Mutating a nanobody against a Termititenax response regulator

The nanobody covered a largely hydrophobic helical face, and the loop beside it, on a two-component system response regulator from Termititenax. All structures and binding outcomes described here were computed rather than measured.

Target sequence, possibly one domain of the protein: MAHKIFIIDDEKSILFLSKAILVTAGYSVSTESDSTRAYQAVLNAKPDLILMDIAMPEVNGIELARNIRANPTLKDTHIFALTGMPELINEHNRIYFEKIIIKPFHMDSLLAELKNFFAGQIVAAYAEKK

Starting nanobody: QVQLVESGGGLVQAGGSLRLSCAASGYKSRSLVMGWFRQAPGKEREGVAAMAGKTDAPLYADSVKGRFTISRDKGKNTVYLQMDSLKPEDTATYYCAALGQMDGNFMLGQWGQGTQVTVSS

Backbone model:
């Protein structure tokens, strides 16, 4: 089964092109450009990982991440913050995110981060069984 | 500075074909994702087709699958869109875009004027 990635960014062109990259890399990809619909879309999709732009105009990505973390139905969903405004993340809200990736970034680096993240999830799951 | 120049639009009857070209400058990486978007009057710009990754594997919007073919010139930063079996609903201004690693950054270039495609019934 392909890992499920959900991309949230208000720039639709970024979403379309980013989806193309990640689908080619073997992921199942969903996207949402409307920050006001993002929470419900995530709840419906129950992705393995969210790539989330923090500085969205209508709904703050920090608030969205908090709501996701508060929902036990989404306990297995992880969040990477992708942001050009890292100052929005502080010691109190950092805990919502598995990783913070500062824009601009190289796509090859993101792909490597994703590969390492999912490889680590498999190892952790195996260790829990023993 | 990244520049994208679209060409190849025109007026064509339904069922006809057109081939669009997009030349990109200011990009250094062959790992770019390049793609086509379109915008009809009164509608939002939508993604049409993209090429991504080292294999240049294509992604298409459902509305154009089987009719449009995206391709890329290996020796140039040029992407093409072959549009076959055109329908009136394909009428739009077509834009290309790239998402790449120019200057080590993953960012879009600016939108150009685009190229008009008009499909008459």
């Amino acid at each position: 089964m392909a890992h499920k990635i959900f991309i949230i960014d208000d720039e639709k062109s970024i979403l379309f092109l980013s989806k193309a990259i990640l689908v080619t890399a073997g992921y199942s990809v969903s996207t949402e450009s409307d920050s006001t619909r993002a929470y419900q879309a995530v709840l419906n999709a129950k992705p393995d990982l969210i790539l989330m732009d923090i500085a969205m105009p209508e709904v703050n990505g920090i608030e969205l991440a908090r709501n996701i973390r508060a929902n036990p139905t989404l306990k297995d969903t992880h969040i990477f913050a992708l942001t050009g405004m890292p100052e929005l993340i502080n010691e109190h809200n950092r805990i919502y995110f598995e990783k913070i990736i500062i824009k601009p970034f190289h796509m090859d680096s993101l792909l490597a981060e994703l590969k390492n993240f999912f490889a680590g999830q498999i190892v952790a799951a195996y260790a829990e069984k023993k | 500075q990244v520049q994208l120049v679209e060409s190849g639009g025109g007026l064509v009857q339904a069922g006809g074909s057109l081939r669009l070209s997009c030349a990109a400058s200011g990009y250094k990486s062959r790992s770019l994702v390049m793609g086509w978007f379109r915008q009809a009057p009164g509608k939002e710009r939508e993604g049409v087709a993209a090429m991504a990754g080292k294999t240049d594997a294509p992604l298409y919007a459902d509305s154009v699958k089987g009719r449009f073919t995206i391709s890329r010139d290996k020796g140039k930063n040029t992407v093409y869109l072959q549009m076959d079996s055109l329908k009136p609903e394909d009428t739009a201004t077509y834009y290309c875009a790239a998402l790449g690693q120019m200057d080590g950054n993953f960012m879009l270039g600016q939108w150009g004027q685009g190229t008009q495609v008009t499909v008459s019934s």

Residues are numbered sequentially along each chain, not by an antibody scheme. At the start, the binder's framework and CDR loops lay against target S13, I14, F16, L17, K19, A20 and I21, and binder E44 formed a salt bridge with target K12. CDR3 also reached the target segment from P104 to M107.

1. The first mutant changed V to Y at position 33 in CDR1 and L to D at position 99 in CDR3. Both original residues touched target L17, and the valine also met target I21. The pair was predicted to be deleterious and was dropped. Both new residues formed hydrogen bonds, Y33 to target D108 and D99 to the backbone of target M107, but neither packed against target L17, a loss that may have outweighed the gains.

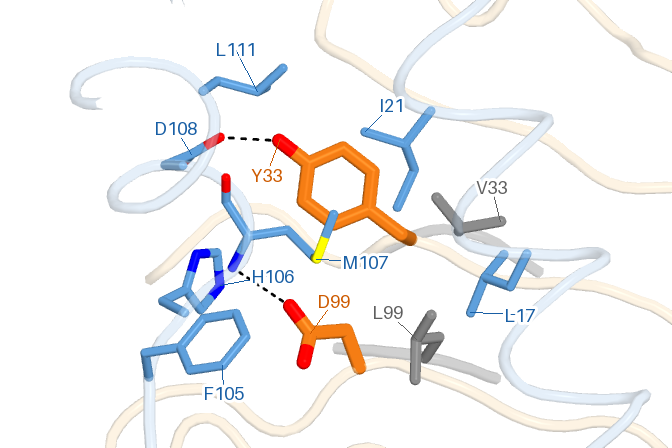
V to Y at position 33 and L to D at position 99 near target L17, I21, M107 and D108, with old side chains gray, new ones orange and target residues blue. Only one of the repeated predictions is pictured each time, with dashes for its possible hydrogen bonds; only those that persist from model to model count as bonds in the text.

2. L to E at position 59 in CDR2 was combined with A to L at position 97 in CDR3. Binder L59 had rested on target K19 and A20, while A97 grazed target L17. This mutant ranked lower than the start. Binder L97 packed against target L17, and E59 met target A20 and V23 but formed no salt bridge with target K19. A charge on that nonpolar patch may have been costly.

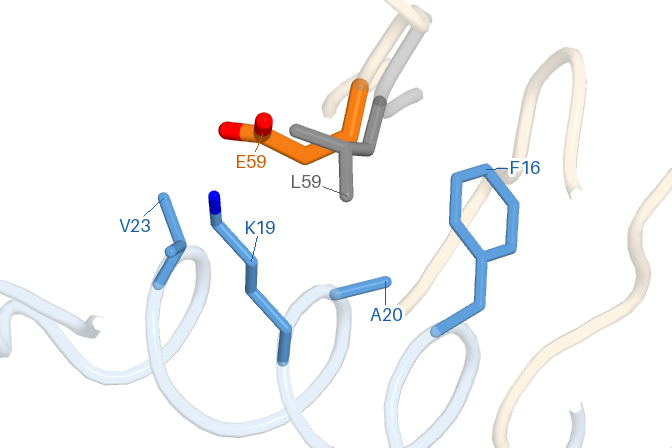
L to E at position 59, with target F16, K19, A20 and V23.

3. V to I at position 33 came with G to N at position 104 in CDR3. The valine lay on target L17 and I21, and the glycine backbone hydrogen-bonded to target H106. By the model, the mutant was less likely to bind. Isoleucine kept the same partners, but N104 had no stable contact, and binder F106 lost its backbone bond to target F105, suggesting a loosened CDR3.

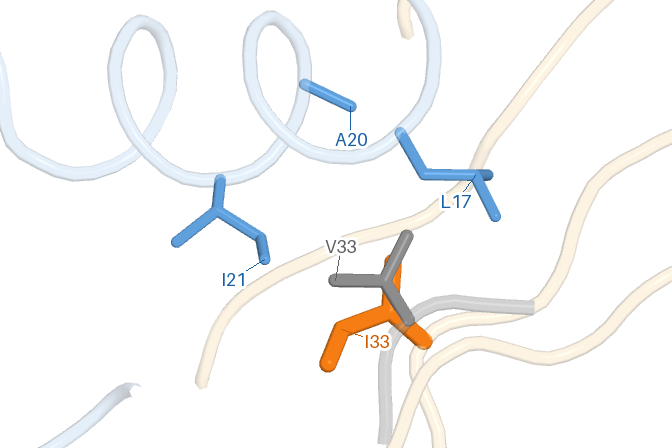
V to I at position 33, with target L17, A20 and I21.

4. V to I at position 33, over target L17 and I21, was next made alone. It was expected to reduce affinity, so the start remained the best design so far. The contacts were unchanged and did not explain the result.

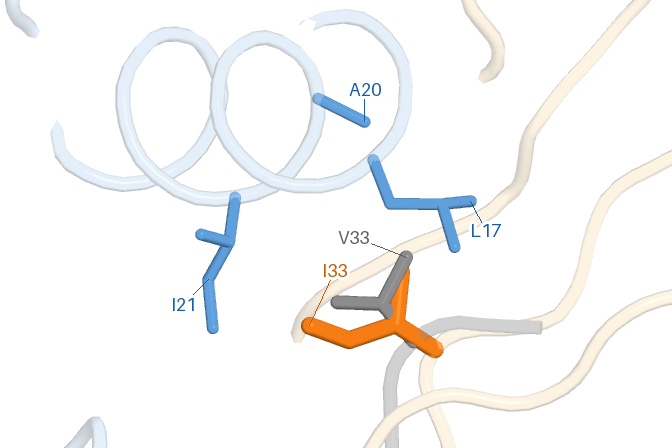
V to I at position 33, beside target L17, A20 and I21.

5. Within CDR3, A to L at position 98 accompanied G to L at position 104. The alanine had brushed target L17, and the glycine had bonded to target H106. The pair was predicted to be neutral and was not kept. Neither leucine found a steady partner, and the nanobody shifted, losing contacts with target P104, F105 and M107. Why this cost so little was unclear.

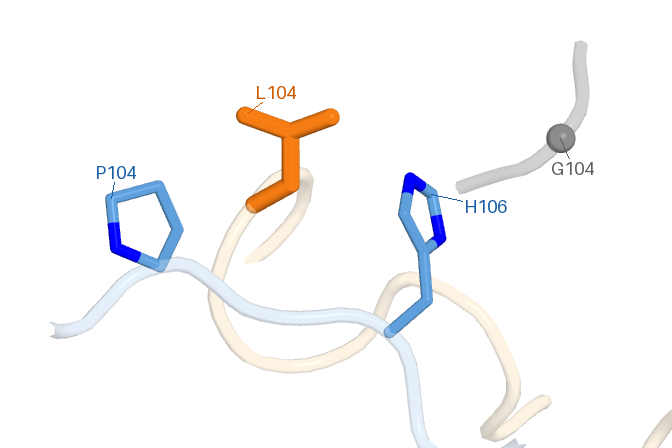
G to L at position 104 near target P104 and H106, with the old binder superimposed on the new pose.

6. L to Y at position 32 in CDR1 and M to Q at position 107 in CDR3 replaced binder residues that had no stable contact with the target. The mutant ranked higher and became the best design so far. Binder Y32 packed against target M107 and D108 and hydrogen-bonded to the aspartate, whereas Q107 only grazed target I14. Elsewhere, packing was gained on target I14, T24 and L82, while bonds to target F105 and H106 were lost. A ring tipped with a hydroxyl plausibly suited the adjacent methionine and aspartate, although neither mutation was tested alone.

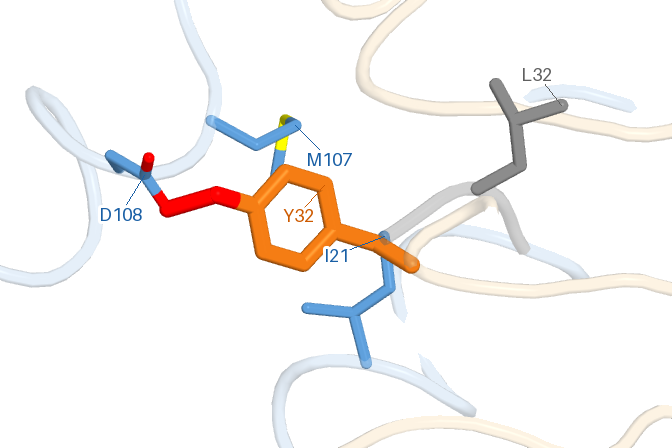
L to Y at position 32, with target I21, M107 and D108.

7. On that background, G to L at position 109 altered a CDR3 residue that lacked a steady partner. The mutation was expected to enhance affinity and was carried forward with the previous two. The leucine packed against target I14, probably burying hydrophobic surface that glycine could not reach. Binder Y32 also gained a bond to the backbone of target D108, and G104 regained its bond to target H106.

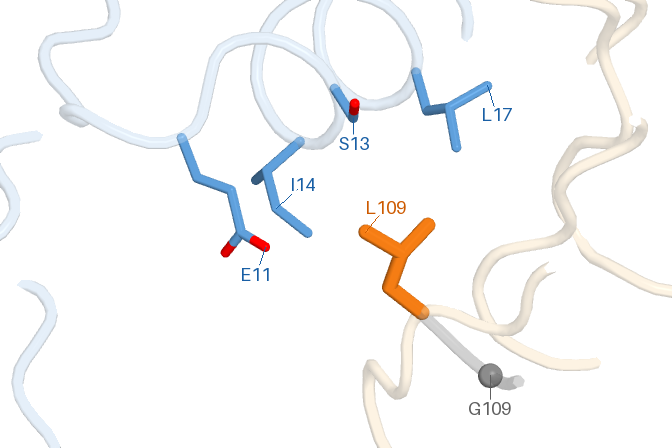
G to L at position 109, with target E11, S13, I14 and L17.

8. A to L at position 52 in CDR2 was paired with N to G at position 105 in CDR3. The alanine sat against target A20 and I21, and the asparagine lightly touched target F105, H106 and M107. The mutant ranked far lower than the best design so far. Although L52 additionally reached target T24, the hydrogen bonds gained in mutant 7 disappeared. Crowding by leucine or a more flexible CDR3 could have been responsible.

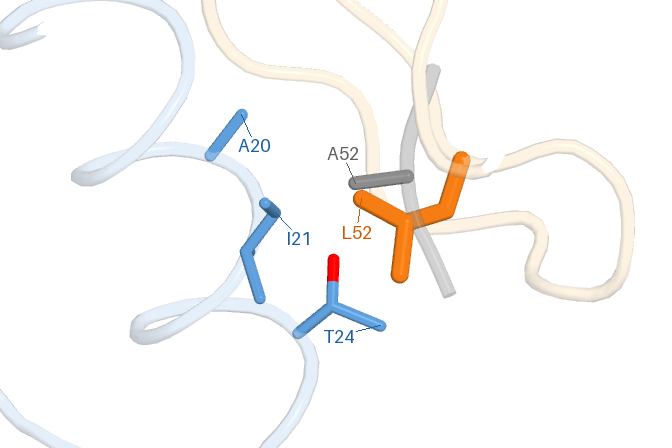
A to L at position 52, with target A20, I21 and T24.

9. D to P at position 103 joined N to G at position 105. These CDR3 residues had only skimmed the target, the aspartate at D108 and the asparagine around H106. The combination was predicted to be deleterious. Binder G105 took over from G104 in bonding to target H106, while P103 made no lasting contact and A57 left target T24. Proline restricts a backbone and glycine frees it, so either may have disturbed the loop.

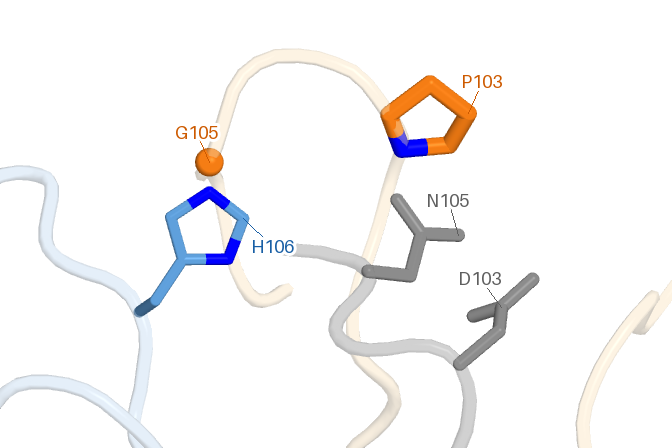
D to P at position 103 and N to G at position 105 near target H106, with the old binder superimposed on the new pose.

10. L to Y at position 59 replaced a side chain lying on target F16, K19 and A20. By the model, this mutant was about as likely to bind, and leucine was retained. Tyrosine added target V23, and binder K54 formed a salt bridge with target D108. Losses elsewhere, including binder A50 against target F16, may have offset these gains.

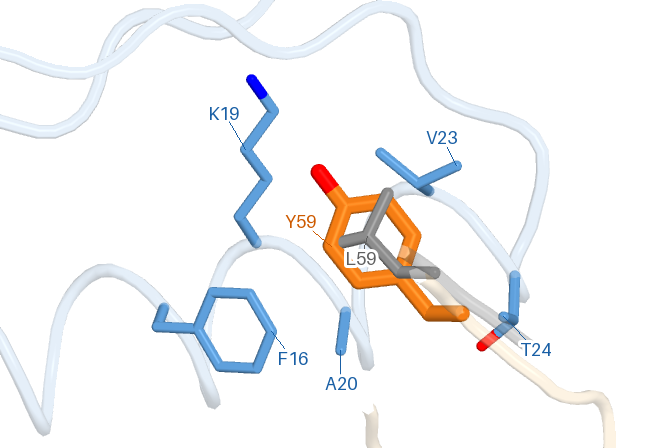
L to Y at position 59, with target F16, K19, A20 and V23.

11. A to L at position 52, facing target A20 and I21, was now combined with G to S at position 104, whose backbone bonded to target H106. Reduced affinity was expected. Leucine again reached target T24, while serine barely met target H106. Both mutants with L52 had fared poorly, hinting at limited room against the helix, though neither isolated that mutation.

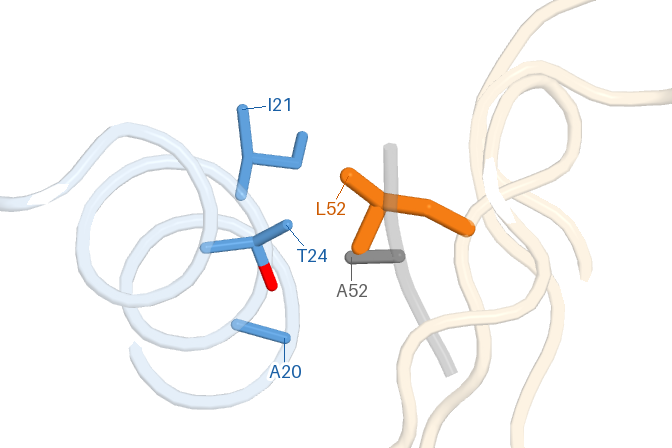
A to L at position 52, beside target A20, I21 and T24.

12. V to I at position 33, still over target L17 and I21, was repeated alone in the best design so far. Once more it ranked lower. Its own contacts persisted, but bonds to target H106 and the target D108 backbone were lost. The extra carbon may have nudged a close-fitting interface apart.

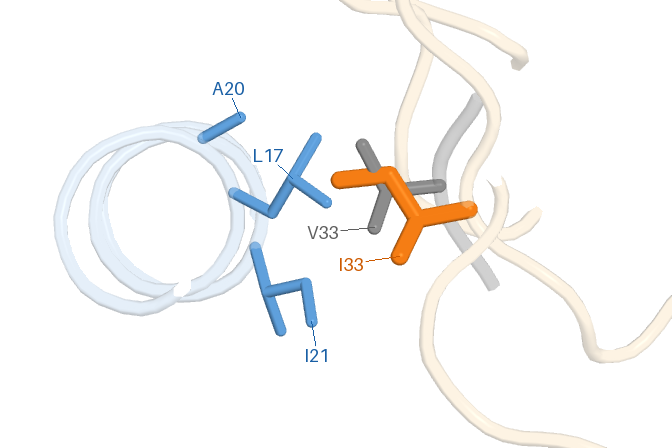
V to I at position 33, near target L17, A20 and I21.

13. V to I at position 33 was then coupled with N to G at position 105, altering residues that lay on target L17 and I21 and brushed the target loop, respectively. The model made this mutant far less likely to bind. Binder G105 bonded to target H106 in place of G104, and Y32 lost its packing on target M107. The drop exceeded that for isoleucine alone, suggesting that glycine added a cost, perhaps through flexibility.

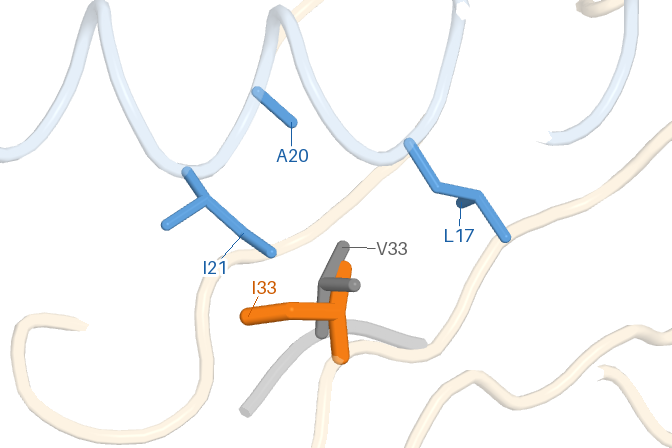
V to I at position 33, shown with target L17, A20 and I21.

14. G to S at position 104 accompanied F to E at position 106 in CDR3. The glycine had bonded to target H106, and the phenylalanine had covered target P104, F105 and H106. The mutant ranked about the same and was not adopted. Serine kept the backbone bond, but glutamate only grazed target P104. New contacts may have compensated, including a backbone bond to target F105 from binder N105 that replaced the one from Q107.

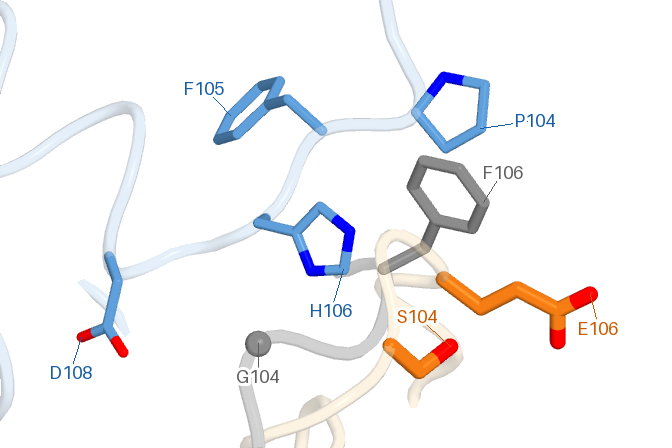
G to S at position 104 and F to E at position 106, with target P104, F105, H106 and D108.

15. G to N at position 104, the backbone partner of target H106, was made alone. It was predicted to be deleterious. Asparagine held no steady contact, and binder Q107 lost its backbone bond to target F105. Because serine and leucine had appeared here in neutral pairs, an effect on loop shape seemed likelier than a strict need for glycine.

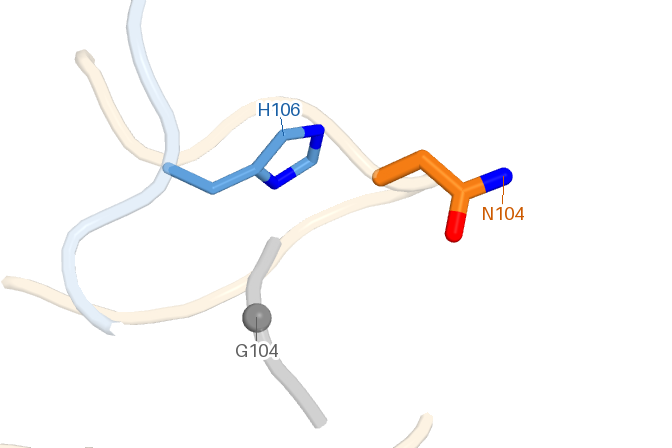
G to N at position 104 near target H106, with the old binder superimposed on the new pose.

16. L to I at position 109 changed the branching of the side chain on target I14. Affinity was expected to stay about the same, and leucine was kept. Isoleucine touched target S13, I14 and L17, perhaps balancing contacts lost at target T24, H106 and D108.

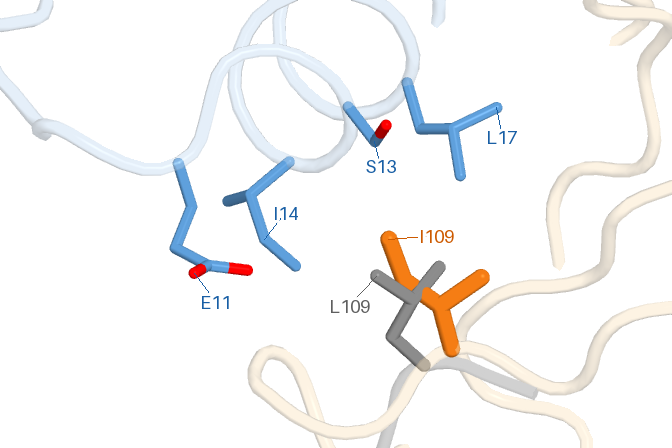
L to I at position 109, with target E11, S13, I14 and L17.

The best design overall was mutant 7, carrying L to Y at position 32, M to Q at position 107 and G to L at position 109. It ranked far higher than the start, and its interface was predicted with confidence.

Final nanobody: QVQLVESGGGLVQAGGSLRLSCAASGYKSRSYVMGWFRQAPGKEREGVAAMAGKTDAPLYADSVKGRFTISRDKGKNTVYLQMDSLKPEDTATYYCAALGQMDGNFQLLQWGQGTQVTVSS

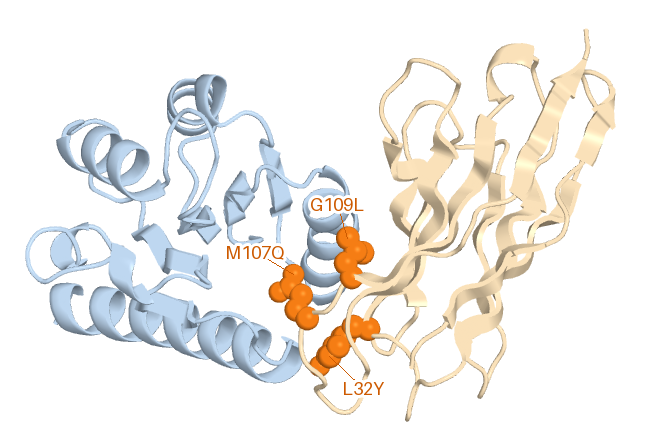
The final complex, with the target pale blue, the binder pale orange and the side chains that differ from the start as orange spheres.

The predictions favored close hydrophobic cover of the target helix: binder V33 and L99 on target L17, a small residue at position 52, leucine or tyrosine at 59, and leucine or isoleucine at 109 against target I14. Binder F37, A50 and W111 completed that cover, and E44 paired with target K12, though none of these was varied. At the other edge, the predictions favored binder Y32 against target M107 and D108, together with Q107 and a CDR3 backbone able to bond to target F105 and H106. The ring of binder F106 was dispensable, at least alongside S104.

The clearest things to avoid in the binder were isoleucine at 33 and asparagine at 104. Glycine at 105 was disfavored in every combination tried, while tyrosine at 33, leucine at 52 or 97, proline at 103 and acidic residues at 59 or 99 were suspect only as members of pairs. Added contacts often failed to improve predicted binding when existing ones were lost.